User: The target is an ACT domain protein from Eubacteriales.
Target sequence: MFIKQLSVFLENKRGRLVEITELIAQAGIDLRAVSLADTSDFGILRVIVDKPDEAEKVLRAAGHTVALTDVIAVGLKDDPGQFSKAIKVLAENNIQVEYMYAFTGNHQGTAYVIMKLDDLDAGIKALNQSGATILTTDDVYNM
Starting nanobody, numbered sequentially like the target: DVQLQASGGGSVQAGGSLRLSCVASQNINSFDFMGWYRQVPGSQRERVALIFPGDTLYAGSVEGRFTISRDNAKNSIYLQMNNLKPEDSAVYYCRAFRQGDYWGQGTQVTVSS

Backbone model:
């Protein structure tokens, strides 16, 4: 159920985003989600792709520092209150959402959100019991 | 809440070695990165080394002399400091990042010539 996020270190952000996105595109790898986190002294580009191991290889070969991080993809029906319900379930089970970001595109009335939780296994269990959909790796990598 | 406890500082002669340890109160796999920074009085903290899942980065001034490592079972990172120089003298701080910074209280390293 865990999917792999690429976390790419960005010391100088000018031009680096273009280079990274072009390398991914030239390798025939599809972006599913992207987010930029900014620290006090460097940036972290977070990406979900359909071929995470291949993307890691390509970016490392070009000299980028890359890490793979376990996250989950949560499907929420596009109804009012569904997002807050999911967050409430996690909070009631003492699970911290460390960060989240949206999937690119729209998927037929369902919003997909990438979540990094402090306890992924407990978070999956709690969200499944509440009726939220958690995407499989096949769902994410083969869409 | 995350707590970081740094230890292993001390006094050593130039050319010597020290190993710093930082123990986190939570699973270190939950952080985007951890690292070591250092500060001399009157200066800003400077980045010494970072560790990501599967990669490391070093400041040029310590490259080849310092090695950062992690032990997930002990929720710890380490900084092996070899061939120490007087200019390495500073308070060394452990850092962890997850949507915000967590810092340890620091450990003093003093290198005498």

Model: Every structure and effect on binding described here comes from computation, not experiment.

User: Should I prioritize D32->H when choosing which binders to make?

Model: No, predicted binding falls, so the starting design remains the current lead. In CDR1, D32 rests against the target's I44 and forms a salt bridge with its R46. Histidine touches both, hydrogen-bonds to R46 and reaches the target's Y99, but that apparently does not make up for losing the charge pair.

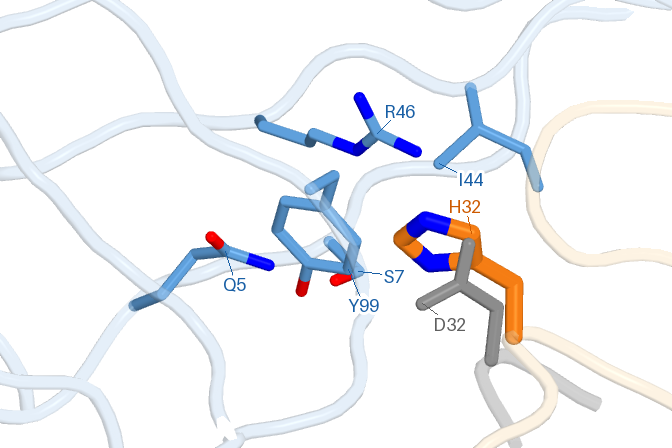
D32->H near target I44, R46 and Y99, with the old side chain gray, the new one orange and target residues blue. Each close-up shows one of several predicted models, with close polar atoms joined by dashes; the text goes by what most predictions agree on, which may be fewer bonds.

User: If we swap in R95->E, does the binder hold onto the target any differently?

Model: Yes, it is predicted to lose much of its hold. R95 in CDR3 makes a hydrogen bond to target S40 and a salt bridge to target D41. Glutamate would put a negative charge beside that aspartate, so repulsion is a likely cause, though the variant cannot be placed reliably on the target.

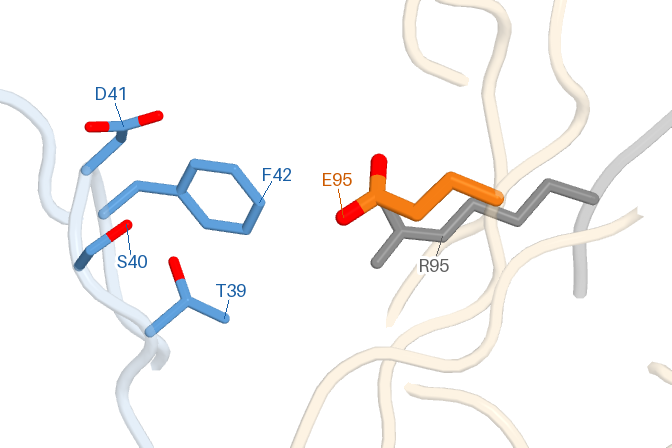
R95->E beside target S40 and D41.

User: How does the L57->Y version compare with the current lead as a binder?

Model: They are predicted to be on par, so leucine stays. L57 in CDR2 lies against target F9 and T65. Tyrosine keeps F9 and trades T65 for a hydrogen bond to target E11, while binder R98 loses its salt bridge to target E98. The gains and losses may simply cancel.

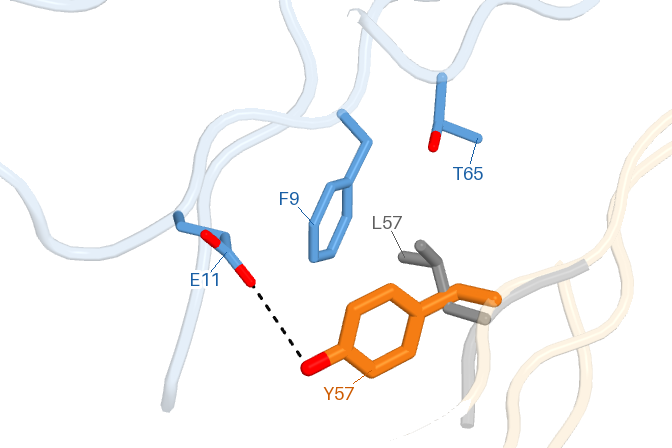
L57->Y with target F9, E11 and T65.

User: Is binding diminished or enhanced in the G54->F variant?

Model: It is greatly diminished in the prediction. The backbone of G54 in CDR2 hydrogen-bonds to target R60. With phenylalanine, no dependable bound arrangement emerges, so there are no new contacts to inspect. The ring may not fit, or the loop may need a backbone shape that glycine adopts more easily.

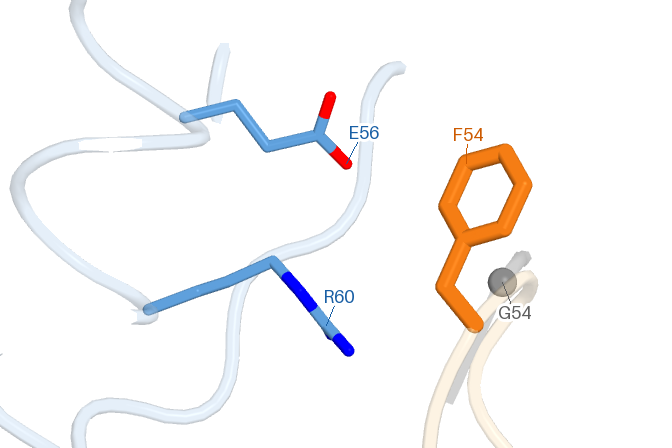
G54->F near target E56 and R60.

User: What is the effect of F97->H on how well the binder recognises the target?

Model: Predicted recognition suffers. F97 in CDR3 sits against target T39 and I44, and histidine retains only T39. Its smaller, more polar ring is probably a poorer partner for the hydrophobic isoleucine.

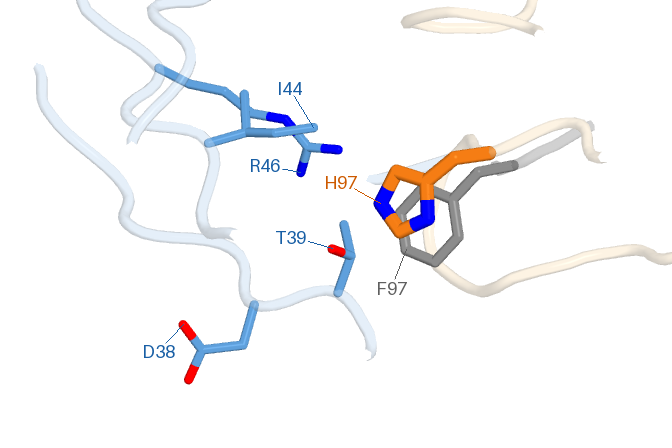
F97->H with target T39 and I44.

User: Suppose R98->H were introduced into the binder. What would happen to its binding?

Model: Little change is expected, and the current lead stands. Binder R98, in CDR3, both touches target E98 and forms a salt bridge with it. Histidine keeps the contact without the bridge, and binder Q99 gains a hydrogen bond to target Q96. That charge pair seems dispensable.

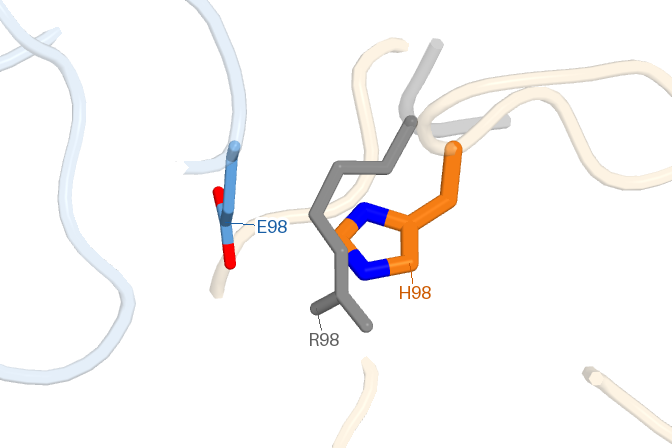
R98->H beside target E98.

User: Should R98->T be a priority among the binders to make?

Model: Yes, predicted binding rises, and this variant becomes the current lead. Threonine gives up arginine's contacts with target E98 and makes a backbone hydrogen bond to target R46. Binder R95 loses its hydrogen bond to target S40, as does binder Q99 to the backbone of target E98. The short, branched side chain may let CDR3 settle in a way that outweighs those losses.

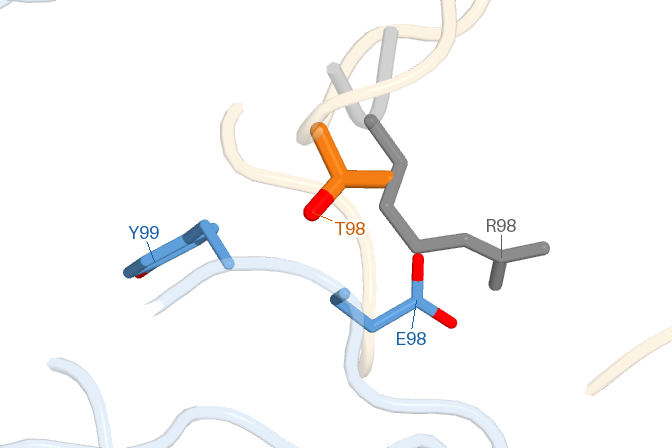
R98->T near target E98 and Y99.

User: If we add F33->V, does the binder hold on any differently?

Model: Yes, it is modelled to hold on better, so V33 joins T98 in the current lead. F33 in CDR1 touches target T39, F42 and I44, whereas valine touches only F42. Around it, binder R95 now meets target F42, binder F97 reaches target A37, and the binder's framework R47 hydrogen-bonds to the backbone of target D41. Binder L50 parts from F42, and binder D55 loses its salt bridge to target R60. Removing the bulky ring plausibly lets its neighbours fit more closely.

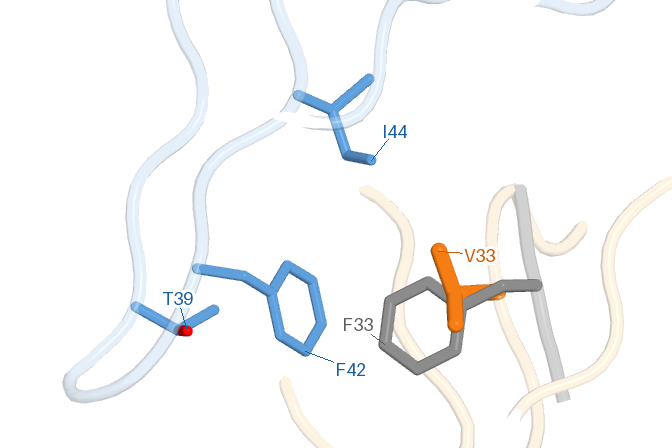
F33->V with target T39, F42 and I44.

User: Is the F97->N version a better or poorer binder than the current lead?

Model: It is predicted to be far poorer. In the current lead, F97 spans target A37, T39, F42 and I44, while asparagine only grazes T39 and I44. Binder R47 also loses its bond to the backbone of target D41. Binder L50 and R95 regain target F42 and S40 respectively, to little apparent benefit. Together with the histidine result, this suggests that position 97 needs a large hydrophobic side chain.

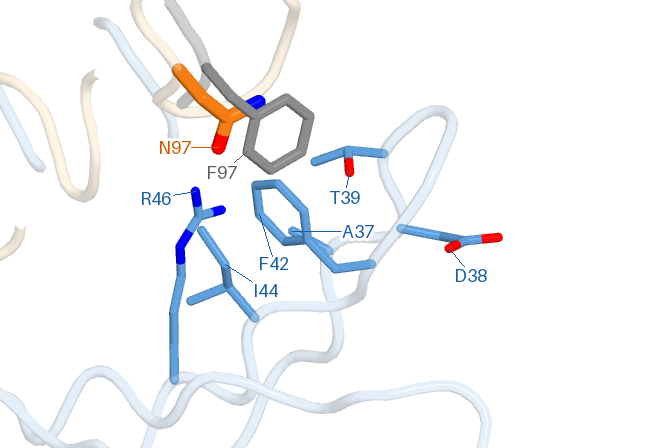
F97->N among target A37, T39, F42 and I44.

User: Does the D55->E variant diminish or enhance binding?

Model: Neither, by the prediction, so aspartate stays. D55 in CDR2 leans on target T65. Glutamate keeps the same charge and contact and adds a hydrogen bond to T65, which seems to be worth little.

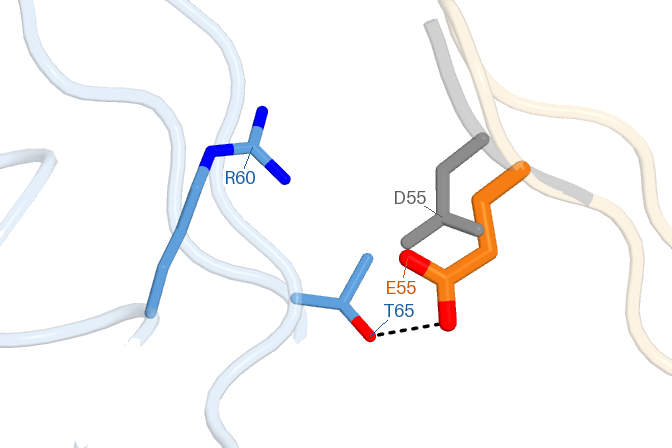
D55->E near target R60 and T65.

User: How does L57->K affect recognition of the target?

Model: Predicted recognition improves, and the current lead now carries F33->V + L57->K + R98->T. Before this swap, L57 touches only target F9. Lysine keeps that contact, reaches target T65 and hydrogen-bonds to it. Its long carbon chain can probably do leucine's job against the aromatic ring while its tip supplies a polar contact. Tyrosine, tried in the starting design, did not engage T65.

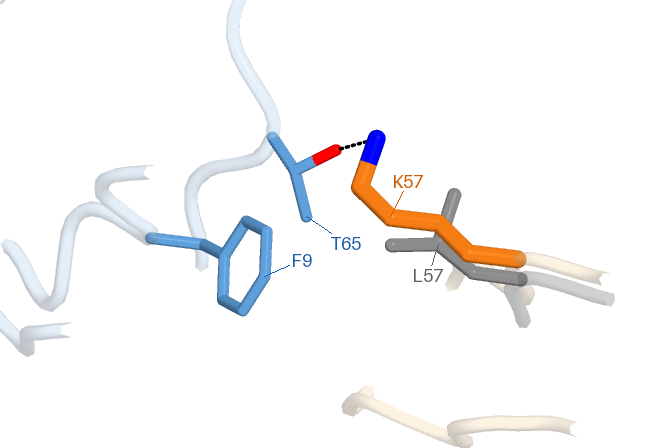
L57->K with target F9 and T65.

User: Suppose T98->V were introduced. What would happen to binding?

Model: Computed binding hardly moves, so threonine stays. Valine preserves the backbone hydrogen bond to target R46 and adds contacts with target E98 and Y99, while binder Y37 settles against target D41. Valine and threonine are similar in shape, which suggests that a compact, branched side chain matters more here than the hydroxyl.

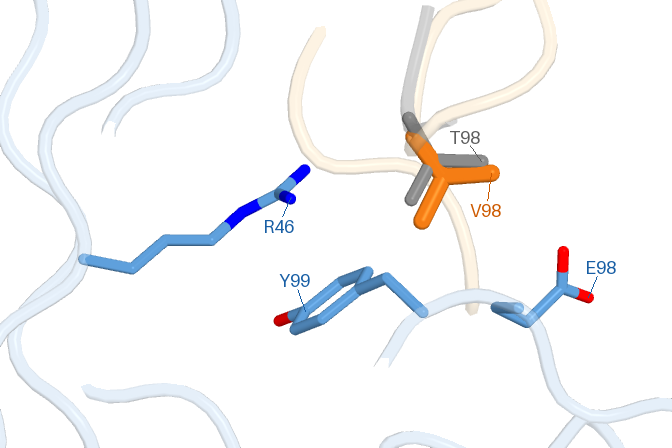
T98->V with target R46, E98 and Y99.

User: Should I prioritize making the L50->A variant?

Model: No, binding is predicted to fall. In the current lead, L50 in CDR2 rests on target F9, and alanine has no lasting contact with the target. Binder Y37 gains packing against target D41, but a methyl group is probably too short to replace leucine's hydrophobic contact.

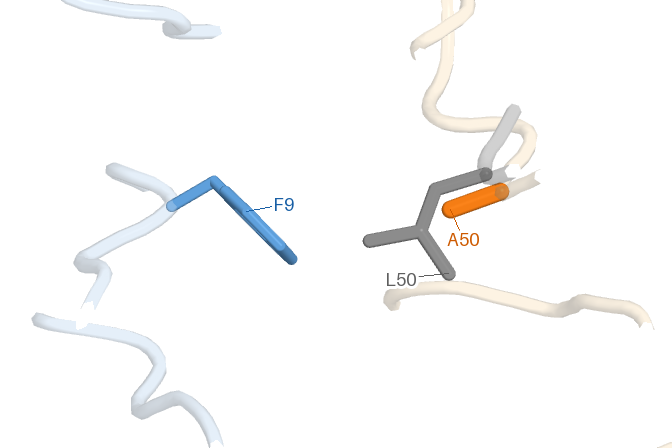
L50->A beside target F9.

User: With D55->V swapped in, is the binder's hold any different?

Model: Not really; the predicted hold is the same, and the swap is not kept. In the current lead, D55 touches target T65 and hydrogen-bonds to it. Valine keeps only the touch, and binder K57 loses its own bond to T65. Meanwhile, binder V33, L50 and F52 pick up target F9, F42 and S7 respectively, so added packing may offset the lost polar contacts.

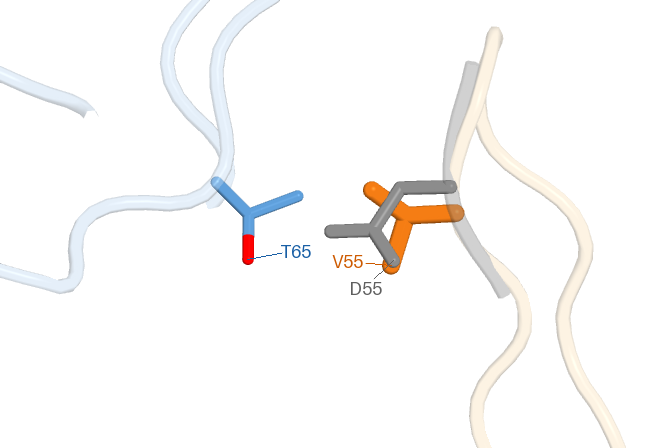
D55->V beside target T65.

User: As a binder, how does the F52->S version stand against the current lead?

Model: They are on par in the prediction, so phenylalanine stays. F52 in CDR2 lies against target F9 and T65, whereas serine merely brushes T65. Binder V33 gains target F9 and binder Y37 gains packing with target D41, but the contacts do not clearly explain why losing the ring costs so little.

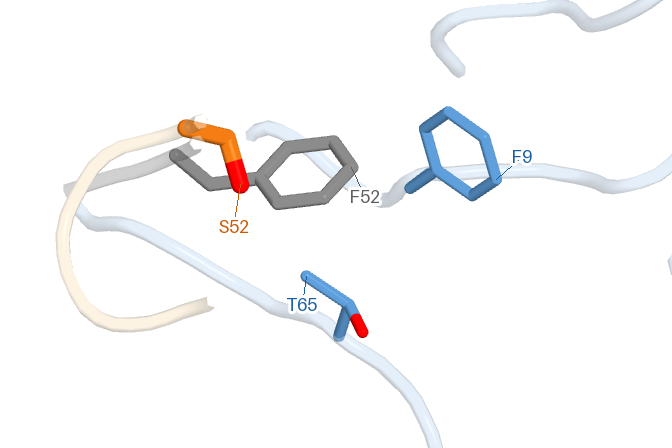
F52->S with target F9 and T65.

User: Is binding enhanced or diminished in the S30->N variant?

Model: Predicted binding is essentially unchanged, and serine stays. S30 in CDR1 only skims target E98 and K116, and asparagine rests against target D118 instead. The position seems to lie at the rim of the interface, where either small polar residue serves.

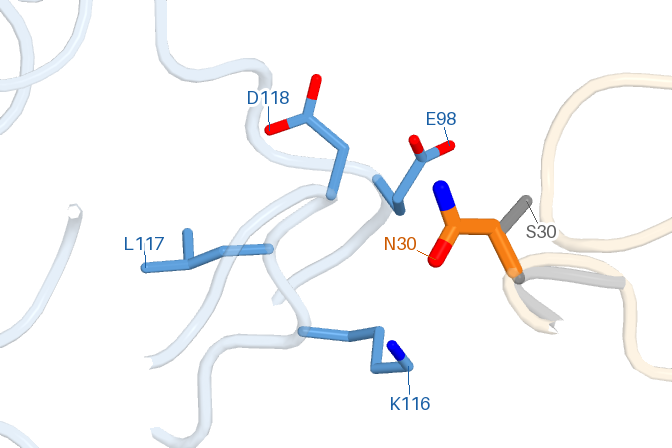
S30->N near target E98, K116 and D118.

User: Which design is best overall?

Model: The one carrying F33->V + L57->K + R98->T. It is predicted to bind far better than the starting nanobody, and its interface is modelled with confidence.

Final sequence: DVQLQASGGGSVQAGGSLRLSCVASQNINSFDVMGWYRQVPGSQRERVALIFPGDTKYAGSVEGRFTISRDNAKNSIYLQMNNLKPEDSAVYYCRAFTQGDYWGQGTQVTVSS

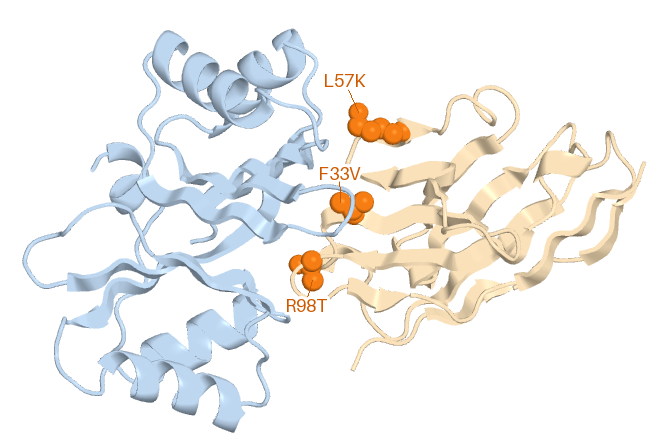
The whole final complex, with the target pale blue, the binder pale orange and the side chains from F33->V + L57->K + R98->T as orange spheres.

User: What does this target want from a binder?

Model: The predictions favor hydrophobic cover for the target's strands, flanked by matching charges. A large nonpolar ring at binder position 97 covers target A37, T39, F42 and I44, and leucine at binder position 50 reaches target F9. Binder D32 pairs with target R46, and binder R95 with target D41. The framework contributes too, with Y37 bonding to target D41 and R47 bridging target E11 and D41, though no swap tests either.

Around that core, they favor valine over phenylalanine at binder position 33, a compact branched residue at 98, lysine at 57 for both packing and hydrogen bonding, and glycine at 54. Positions 30, 52 and 55 tolerate the swaps tried. They argue against an acid at 95, a bulky ring at 54, losing the negative charge at 32, trimming 50 to alanine, or putting a smaller, more polar residue at 97.